Tuning an antibody against PqqD

The target is coenzyme PQQ synthesis protein D (PqqD) from Desulfofustis, possibly a single domain of the full protein. The site spans helices, loops and neighbouring strands, mixing charged side chains with leucines. The binder is an antibody Fv with a heavy chain (HC) and a light chain (LC).

Target sequence: MKNTAVPVVNPDYLVEQFDNEVVLFSLNGAEVVALNQTAHLVWRLCHEDLTVQEMIDLLSDTYPGQAEEIRADVLAALEKMAEHGIIELSDGS

Starting design: VH: EVKLVESGGDLVKPGGSLKLSCAASGFTLSSYRVSWVRQTPDKRLEWVATILGRRGATYYPDSVKGRFTISRDNAKNTLYLQIDSLKSEDTAIYFCARTDALTMDVYWGQGTSVTVSS VL: DIVMTQSPATLSVTPGDRVSLSCRASQTVVNELHWYQQKSHESPRLLIKFASTLVSGIPSRFSGSGSGSDFTLSINSVEPEDVGVYYCQNDLGRTTTFGGGTKLEIK

The two are predicted to dock like this:
Amino acid sequence: MKNTAVPVVNPDYLVEQFDNEVVLFSLNGAEVVALNQTAHLVWRLCHEDLTVQEMIDLLSDTYPGQAEEIRADVLAALEKMAEHGIIELSDGS
Amino acid sequence: EVKLVESGGDLVKPGGSLKLSCAASGFTLSSYRVSWVRQTPDKRLEWVATILGRRGATYYPDSVKGRFTISRDNAKNTLYLQIDSLKSEDTAIYFCARTDALTMDVYWGQGTSVTVSS
Amino acid sequence: DIVMTQSPATLSVTPGDRVSLSCRASQTVVNELHWYQQKSHESPRLLIKFASTLVSGIPSRFSGSGSGSDFTLSINSVEPEDVGVYYCQNDLGRTTTFGGGTKLEIK
Repeated sequence: MKNTAVPVVNPDYLVEQFDNEVVLFSLNGAEVVALNQTAHLVWRLCHEDLTVQEMIDLLSDTYPGQAEEIRADVLAALEKMAEHGIIELSDGS
Repeated sequence: EVKLVESGGDLVKPGGSLKLSCAASGFTLSSYRVSWVRQTPDKRLEWVATILGRRGATYYPDSVKGRFTISRDNAKNTLYLQIDSLKSEDTAIYFCARTDALTMDVYWGQGTSVTVSS
Repeated sequence: DIVMTQSPATLSVTPGDRVSLSCRASQTVVNELHWYQQKSHESPRLLIKFASTLVSGIPSRFSGSGSGSDFTLSINSVEPEDVGVYYCQNDLGRTTTFGGGTKLEIK
């Protein structure tokens, strides 16, 4: 996953909350994806027109001392959401 | 220090046009989500336009789409709102606002007053 | 569009009263719900973000609760300077919607 890629949210997903879970599901498919707290935050940031690297930098500036953990968590969340079609990665080239 | 200053509000006739300005200082305008929010005389708050970050994507509610255009001049660090085909319901105080994407902290300007009257 | 419904429209109270302001969203906003206070002739001021997080510098008598679609702003002992209009705001996704406001006034 390129650090210069820009995640773009698929508008065909709805947000729901079931007790302690945030869930995205597609309007026209059977896709259901549960988001943990980190993935929900990353999904929110995907609405801000940020590159993957900008997203990591913003979080690392906010939570210093956790930079490696933050990078790994952001990449894992983006990969999961891309696999389910929740986001698309726009190549800046 | 983050600061936003609106200007350009005026008394205008229905059917006219007006361009509002929001001068930003203490941050780079093109790096943030910046919006226009209006407050009508009955004190209701209504979001009317947003411009996003580096690529400048724009978003509007249906109530103003086609009449309102948000833009910015990055060299002047200034946000604009073009309002065309003015209607009496456009009478409001217009605020610009910057929202931090992560913390949701919001910085508001002081507002500029628009009155649409025959 | 998400519709934010606030109730009551007006609260008339005595200083020292405990009050609760209601905000209901037409669909879940999870915790992407924020509360503002606006005093006369001022810009709105953020009080509570993410349903329950008190903003730095805001008095501890203010608190927020709820999640999903039903939210409450509480003031545990109203003071005269709390007069104003209170708005809830949803910021889920790329759009922003405000409730119609609750006016708090002193009897």

All structures and shifts in binding described here come from computation, not experiment. Numbering runs sequentially along each chain rather than by an antibody scheme. Binder residues are marked HC or LC, and unmarked residues belong to the target.

At the start, HC Arg33, HC Arg54 and HC Arg55 form salt bridges with Glu48, Glu54 and Asp49, respectively. HC Leu102 rests against Leu41, Leu58, Leu59 and Thr62. LC Glu32 and LC Phe50 meet Arg44, while LC Val30 sits against Gln17, Val22 and His40. Each variant is built on the current lead, the best design so far, and compared with it.

What does LC N31D, in CDR-L1, do to the starting design?

Result: The change is predicted to be helpful, and the variant becomes the current lead. LC Asn31 only grazes His40, and the aspartate only grazes Gln17 and His40. Such faint contacts do not explain the gain, although a negative charge may suit the neighbourhood of Arg44.

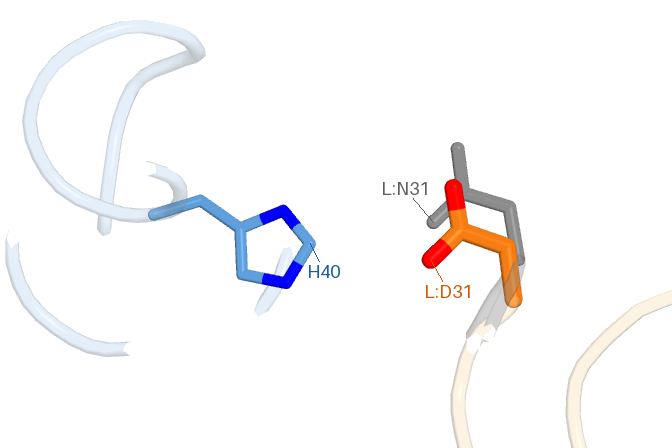
LC N31D near target His40, with the old side chain in gray, the new one in orange and the target in blue. Dashes in these pictures mark polar contacts in a single prediction; some don't hold up in repeat predictions, and the text doesn't count them.

How does LC V30N + LC L92I, in CDR-L1 and CDR-L3, fare?

Result: This pair is predicted to be very harmful and is dropped. In the current lead, LC Val30 lies against Val22 and LC Leu92 against Trp43. The variant cannot be placed reliably on the target, so its contacts are unknown. A polar amide or a differently branched side chain could each disturb that nonpolar packing.

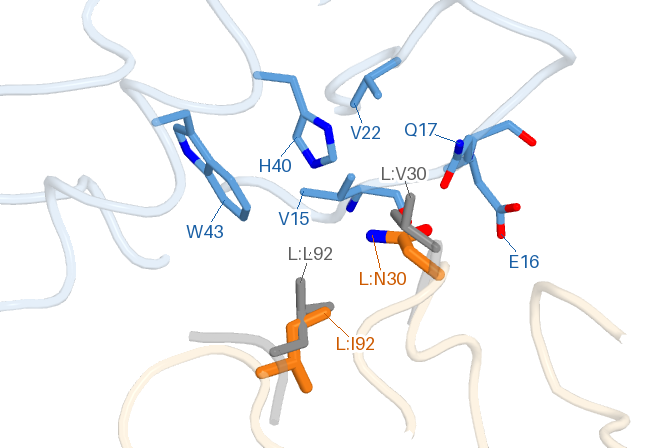
LC V30N + LC L92I with target Val15, Glu16, Gln17, Val22, His40 and Trp43.

What happens with HC M104R, in CDR-H3?

Result: Arginine is predicted to be helpful here and is kept. The methionine merely brushes Arg44, whereas HC Arg104 forms a salt bridge with Glu48. That pairing apparently outweighs both the nearby positive charge of Arg44 and the loss of packing between LC Val30 and Val22.

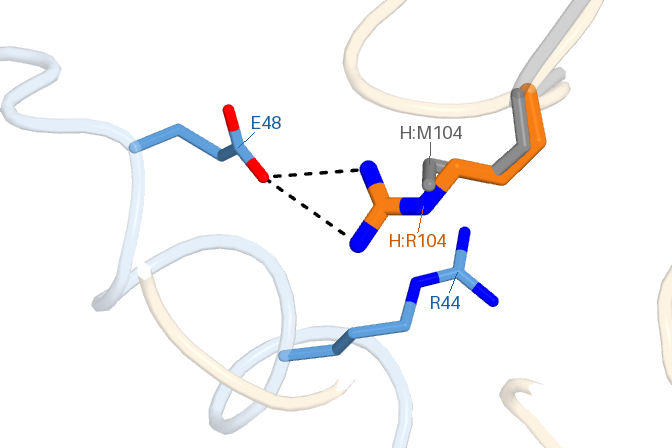
HC M104R beside target Arg44 and Glu48.

What is the effect of LC F50Q, in CDR-L2?

Result: It is predicted to be harmless, but with no clear gain the current lead stays. The ring of LC Phe50 lies against Arg44, which the glutamine hardly reaches. This suggests that the ring's contact contributes little.

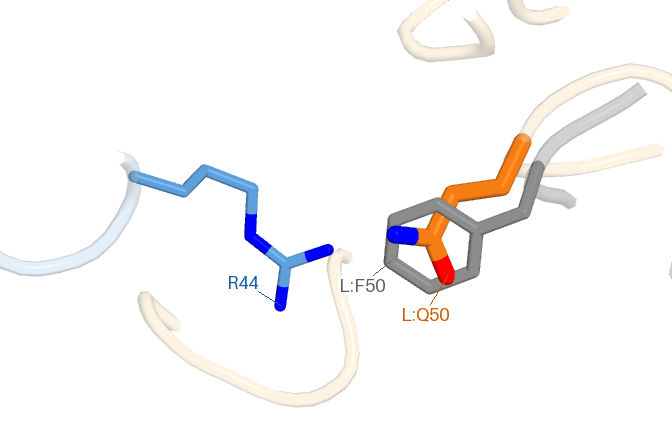
LC F50Q next to target Arg44.

How does HC L102V + LC G93A, in CDR-H3 and CDR-L3, compare?

Result: The combination is predicted to be helpful, and both changes carry forward. HC Val102 keeps the backbone hydrogen bond to Arg44 and the packing against Leu45, Leu58, Leu59 and Thr62, while trading Leu41 for Tyr63. LC Ala93 brings a methyl group to His47, which the glycine only skims, and LC Thr28 loses its packing against Val15. Either change could be improving the fit.

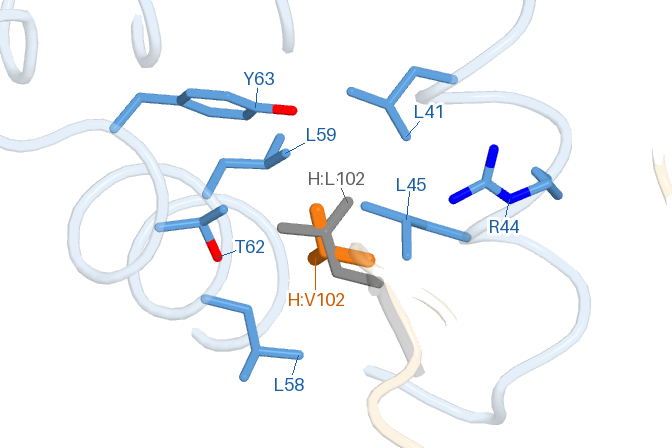
HC L102V among target Leu41, Arg44, Leu45, Leu58, Leu59, Thr62 and Tyr63.

What follows from HC A57R + LC V30S, in CDR-H2 and CDR-L1?

Result: Together they are predicted to be very harmful, so neither is kept. HC Arg57 retains the alanine's packing against Asp49 and adds a hydrogen bond to its backbone and a salt bridge with Glu54. LC Ser30, however, scarcely reaches Val15 and Gln17, where the valine fits closely.

Hydrogen bonds from HC Val102 to Arg44 and from LC Arg94 to His47 also vanish, as does the packing of LC Thr28 against Glu16. Both variants with a polar residue at LC position 30 fare badly, which hints that the valine matters, though neither isolates it.

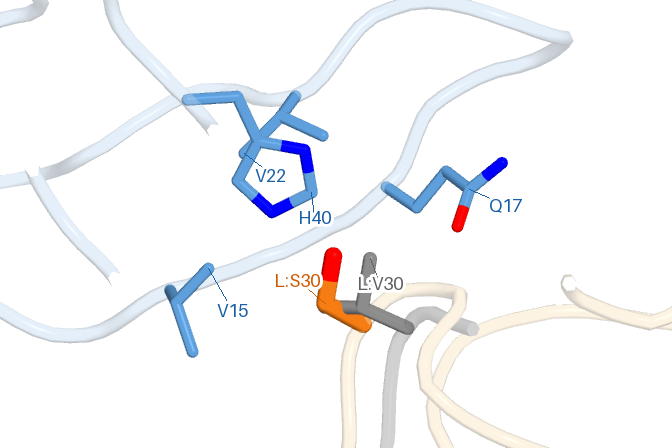
LC V30S with target Val15, Gln17, Val22 and His40.

What do the adjacent CDR-H2 changes HC G53Q + HC R54F do?

Result: They are predicted to be helpful and join the current lead. Where glycine offers little contact, HC Gln53 hydrogen bonds to the backbone and side chain of Glu48 and leans on Leu50. HC Phe54 gives up the arginine's salt bridge with Glu54 but covers Leu50, Glu54 and Leu58.

Elsewhere, LC Asp31 gains a backbone hydrogen bond to Gln17, while HC Ala57 loses its packing against Asp49 and LC Arg94 its bond to His47. The new hydrogen bonds, the buried nonpolar surface or both may account for the gain.

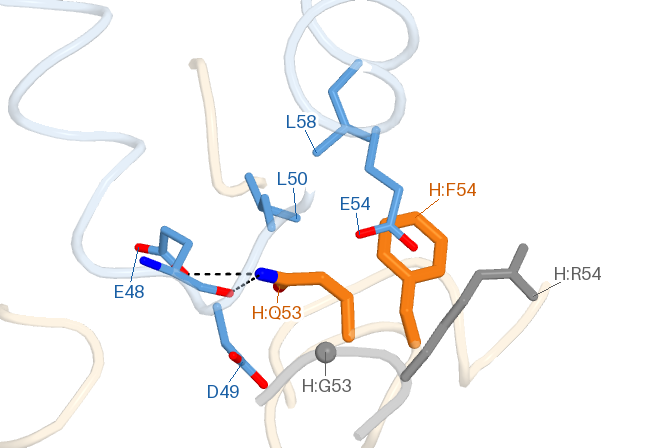
HC G53Q + HC R54F with target Glu48, Asp49, Leu50, Glu54 and Leu58.

In the same loop, how does HC L52I + HC F54H turn out?

Result: This variant is predicted to be harmful and is set aside. The isoleucine loosens the contact that HC Leu52 makes with Glu48, and the histidine keeps only Glu54 of the phenylalanine's partners. HC Gln53 loses its hydrogen bonds to Glu48, and LC Asp31 its bond to Gln17. New packing of HC Arg55 against Glu54 seems too little to compensate.

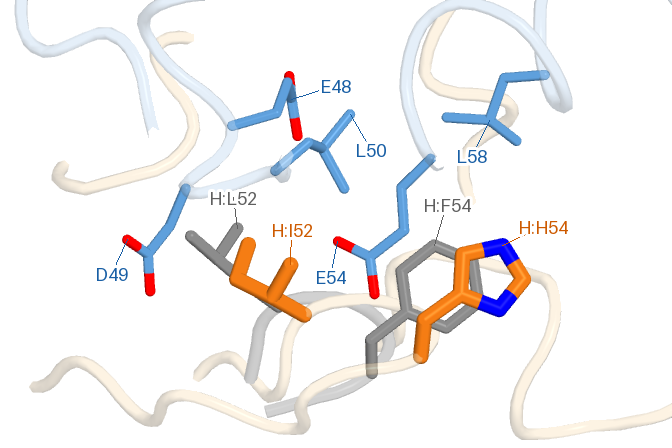
HC L52I + HC F54H with target Glu48, Asp49, Leu50, Glu54 and Leu58.

What about HC F54D + LC D31N?

Result: The pair is predicted to be harmful, and the current lead stands. HC Asp54 leaves Leu50 and Leu58 and sets a negative charge beside Glu54, which probably repels it. LC Asn31 rests against Gln17 without the backbone hydrogen bond, and HC Val102 picks up Tyr63. Since the asparagine reverses an earlier gain, both changes may contribute.

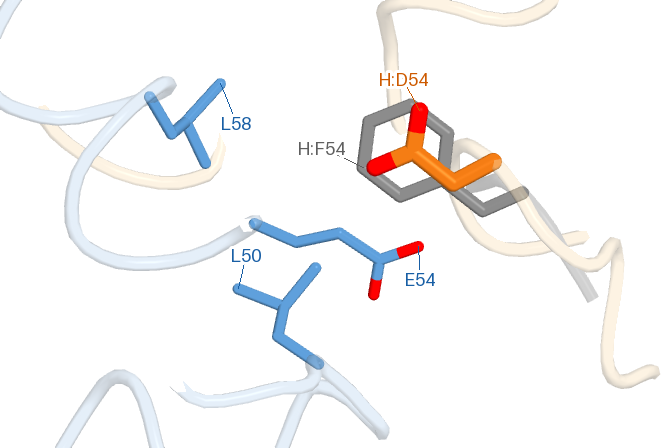
HC F54D near target Leu50, Glu54 and Leu58.

How does the design respond to LC F50M?

Result: Methionine is predicted to be harmless, though it is not adopted. Its flexible side chain takes over the ring's packing against Arg44, while LC Asp31 loses its bond to Gln17. As with glutamine, an aromatic ring appears unnecessary here.

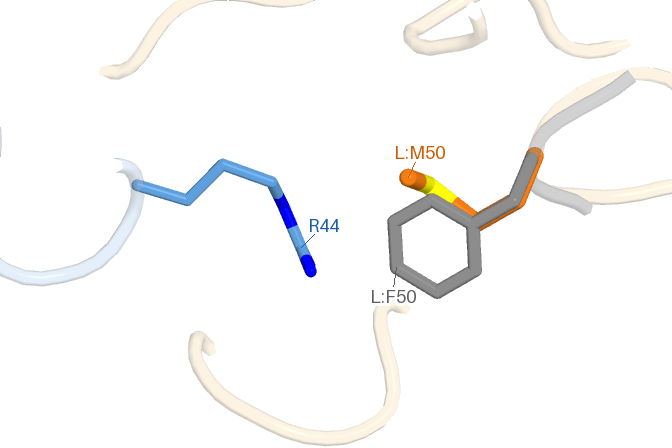
LC F50M next to target Arg44.

What comes of HC F54D + LC T28E, in CDR-H2 and CDR-L1?

Result: These changes are predicted to be harmful and are discarded. HC Asp54 again abandons the leucines and sits by Glu54. LC Glu28 presses against Glu16, which the threonine only brushes. Each thus puts an acid beside an acid, a plausible cost. HC Val102 again gains Tyr63, and the bond from LC Asp31 to Gln17 is lost.

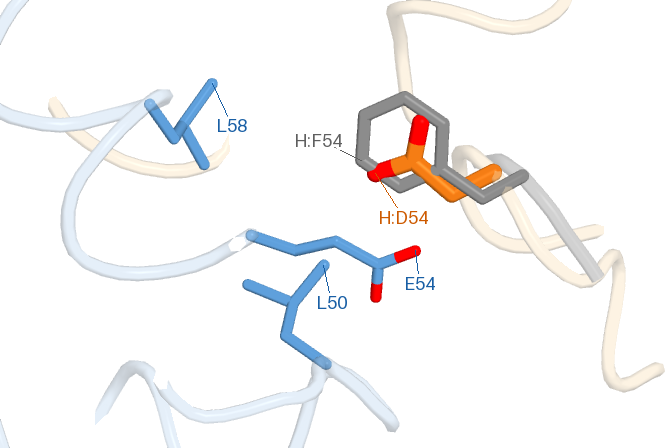
HC F54D in this variant, with target Leu50, Glu54 and Leu58.

What does HC F54L do on its own?

Result: Leucine is predicted to be harmless, and the current lead keeps its phenylalanine. HC Leu54 packs only against Glu54, and LC Asp31 loses its bond to Gln17. Losing that bond and the Leu50 and Leu58 contacts therefore seems insufficient to explain the histidine and aspartate variants. Nonpolar character may matter more, or their accompanying changes may bear the cost.

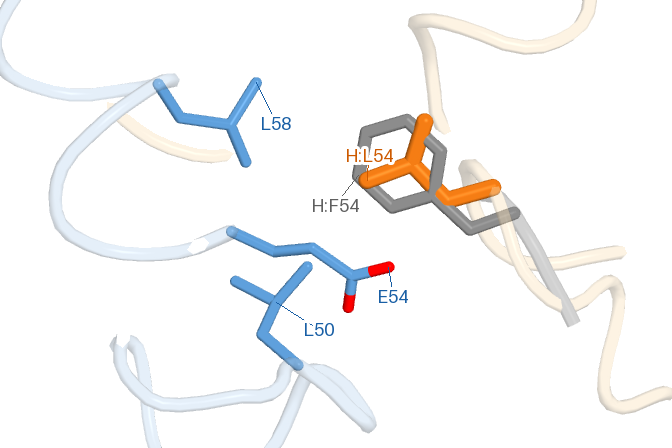
HC F54L near target Leu50, Glu54 and Leu58.

How does HC A101V + LC L92H + LC T96S, in CDR-H3 and CDR-L3, perform?

Result: The trio is predicted to be helpful and gives the new current lead. HC Val101 keeps the alanine's contact with Glu48 and extends to Leu45. LC His92 settles against His47, whereas the leucine by this stage has no lasting contact. Neither residue at LC position 96 engages the target steadily.

HC Gln53 loses its bond to the Glu48 side chain, LC Asp31 its bond to Gln17, and LC Glu32 its salt bridge with Arg44, which in this design pairs with LC Asp31. Added packing may outweigh the losses, but no single change can be credited.

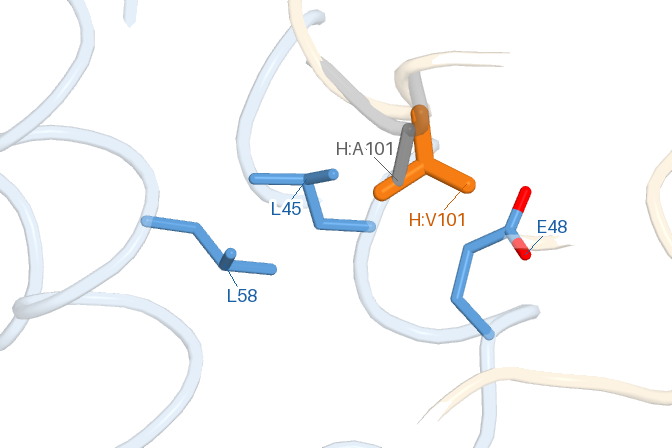
HC A101V with target Leu45, Glu48 and Leu58.

What is the outcome of HC T103H, in CDR-H3?

Result: Histidine is predicted to be harmful, so the threonine stays. The ring packs against Thr62, which HC Thr103 only skims, but neighbouring HC Val102 loses Leu45. The extra bulk may nudge the loop out of its seat among the leucines.

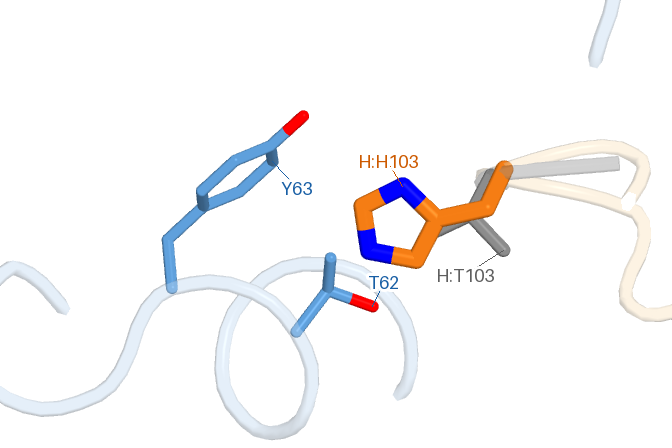
HC T103H beside target Thr62 and Tyr63.

Where does LC A93Q leave the design?

Result: The change is predicted to be harmless and is not carried forward. LC Ala93 touches His47 and Glu48, while the longer glutamine lies against Trp43 and His47. LC His92 loses its own packing against His47, so the exchange looks roughly even.

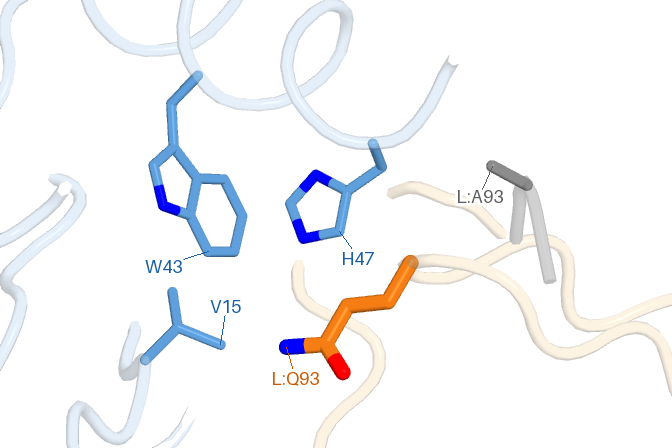
LC A93Q with target Val15, Trp43 and His47, the old binder overlaid on the new pose.

What happens with HC F54R + LC H92Y?

Result: This combination is predicted to be harmful and is left behind. HC Arg54 packs only against Glu54, without recovering its original salt bridge. LC Tyr92 finds no stable partner in place of His47. LC Glu32 trades packing for a salt bridge with Arg44, LC Asp31 loses that pairing, and HC Val102 gains Tyr63. Either change could be responsible.

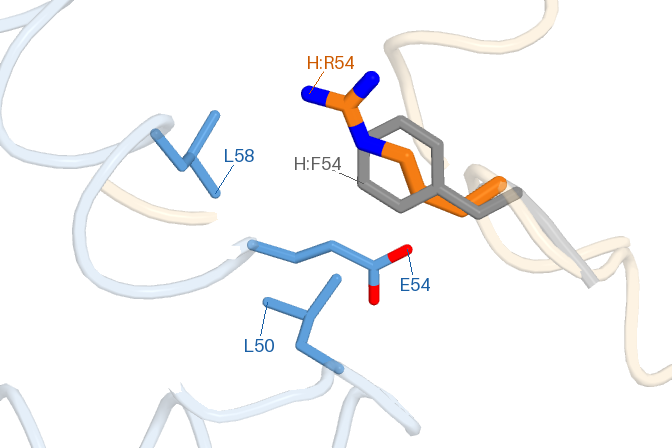
HC F54R near target Leu50, Glu54 and Leu58.

How does LC E32K + LC H92W, in CDR-L1 and CDR-L3, compare?

Result: The variant is predicted to be harmful, leaving the current lead in place. LC Glu32 lies against Arg44, but the lysine only grazes it, Trp43 and His47, perhaps because the positive charges repel. LC Trp92 meets Trp43 instead of His47. HC Arg104 is no longer close to Arg44 but also loses its salt bridge with Glu48, and LC Val30 loses its packing against Gln17.

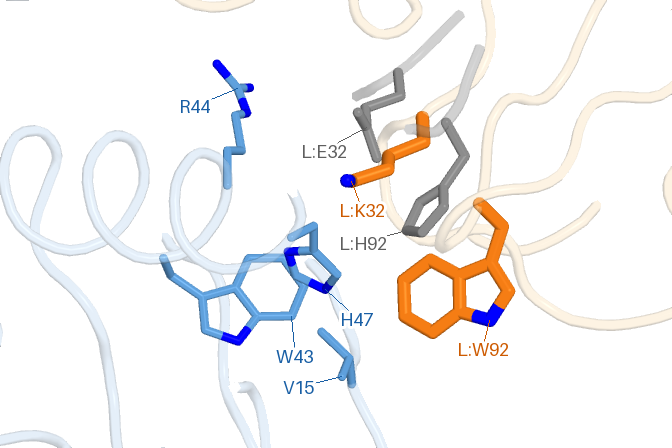
LC E32K + LC H92W with target Val15, Trp43, Arg44 and His47.

What is the effect of HC L52W + HC R55N + LC D31N, in CDR-H2 and CDR-L1?

Result: The set is predicted to be very harmful and is rejected. HC Asn55 loses the arginine's salt bridges with Asp49 and Glu54 and its hydrogen bond to the Asp49 backbone. LC Asn31 gives up the salt bridge with Arg44, and bulky HC Trp52 meets Leu50 instead of Glu48.

The binder shifts on the target. HC Gln53 lets go of Glu48 and Leu50, HC Val101 moves from Leu45 to Leu58, and HC Val102 gains Leu41 and a backbone hydrogen bond to Arg44. Removing charge pairs from both chains is a likely cause of the decline, though the tryptophan may share the blame.

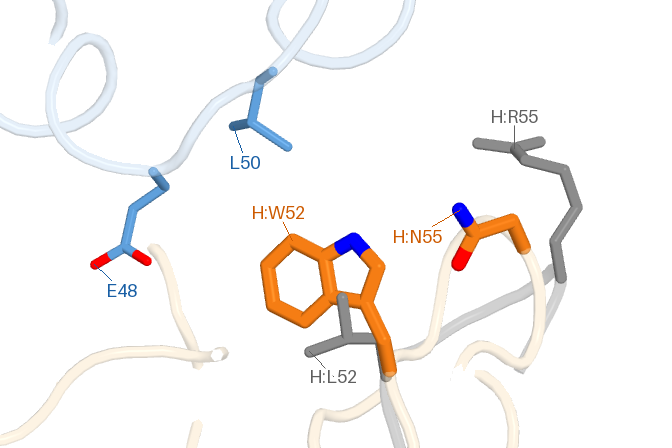
HC L52W + HC R55N with target Glu48 and Leu50, the old binder overlaid on the new pose.

The best design overall carries HC G53Q + HC R54F + HC A101V + HC L102V + HC M104R + LC N31D + LC L92H + LC G93A + LC T96S. It is predicted to bind far better than the start, and its interface is modelled with confidence.

Final design: VH: EVKLVESGGDLVKPGGSLKLSCAASGFTLSSYRVSWVRQTPDKRLEWVATILQFRGATYYPDSVKGRFTISRDNAKNTLYLQIDSLKSEDTAIYFCARTDVVTRDVYWGQGTSVTVSS VL: DIVMTQSPATLSVTPGDRVSLSCRASQTVVDELHWYQQKSHESPRLLIKFASTLVSGIPSRFSGSGSGSDFTLSINSVEPEDVGVYYCQNDHARTSTFGGGTKLEIK

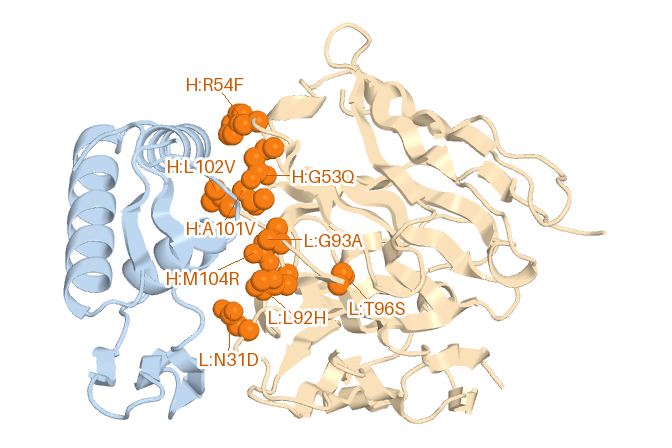
The final complex, with the target in pale blue, the binder in pale orange and side chains that differ from the start as orange spheres.

The predictions favor positive charge facing the target's acidic stretch, with HC Arg33 and HC Arg104 at Glu48 and HC Arg55 at Asp49 and Glu54. HC Gln53 adds a hydrogen bond to the backbone there. Around Arg44 they favor acids, LC Asp31 and LC Glu32, while LC position 50 accepts phenylalanine, methionine or glutamine.

For the target's leucines, they favor compact valines at HC positions 101 and 102, with phenylalanine or leucine nearby at HC position 54. HC Leu52 at Glu48, LC Val30 on the strands, and LC His92 and LC Ala93 at His47 complete the packing, although most of these preferences are inferred from combined changes. The predictions argue against acids beside Glu54 or Glu16, a polar residue at LC position 30, lysine at LC position 32, histidine at HC position 103, and giving up the salt bridges of HC Arg55 and LC Asp31.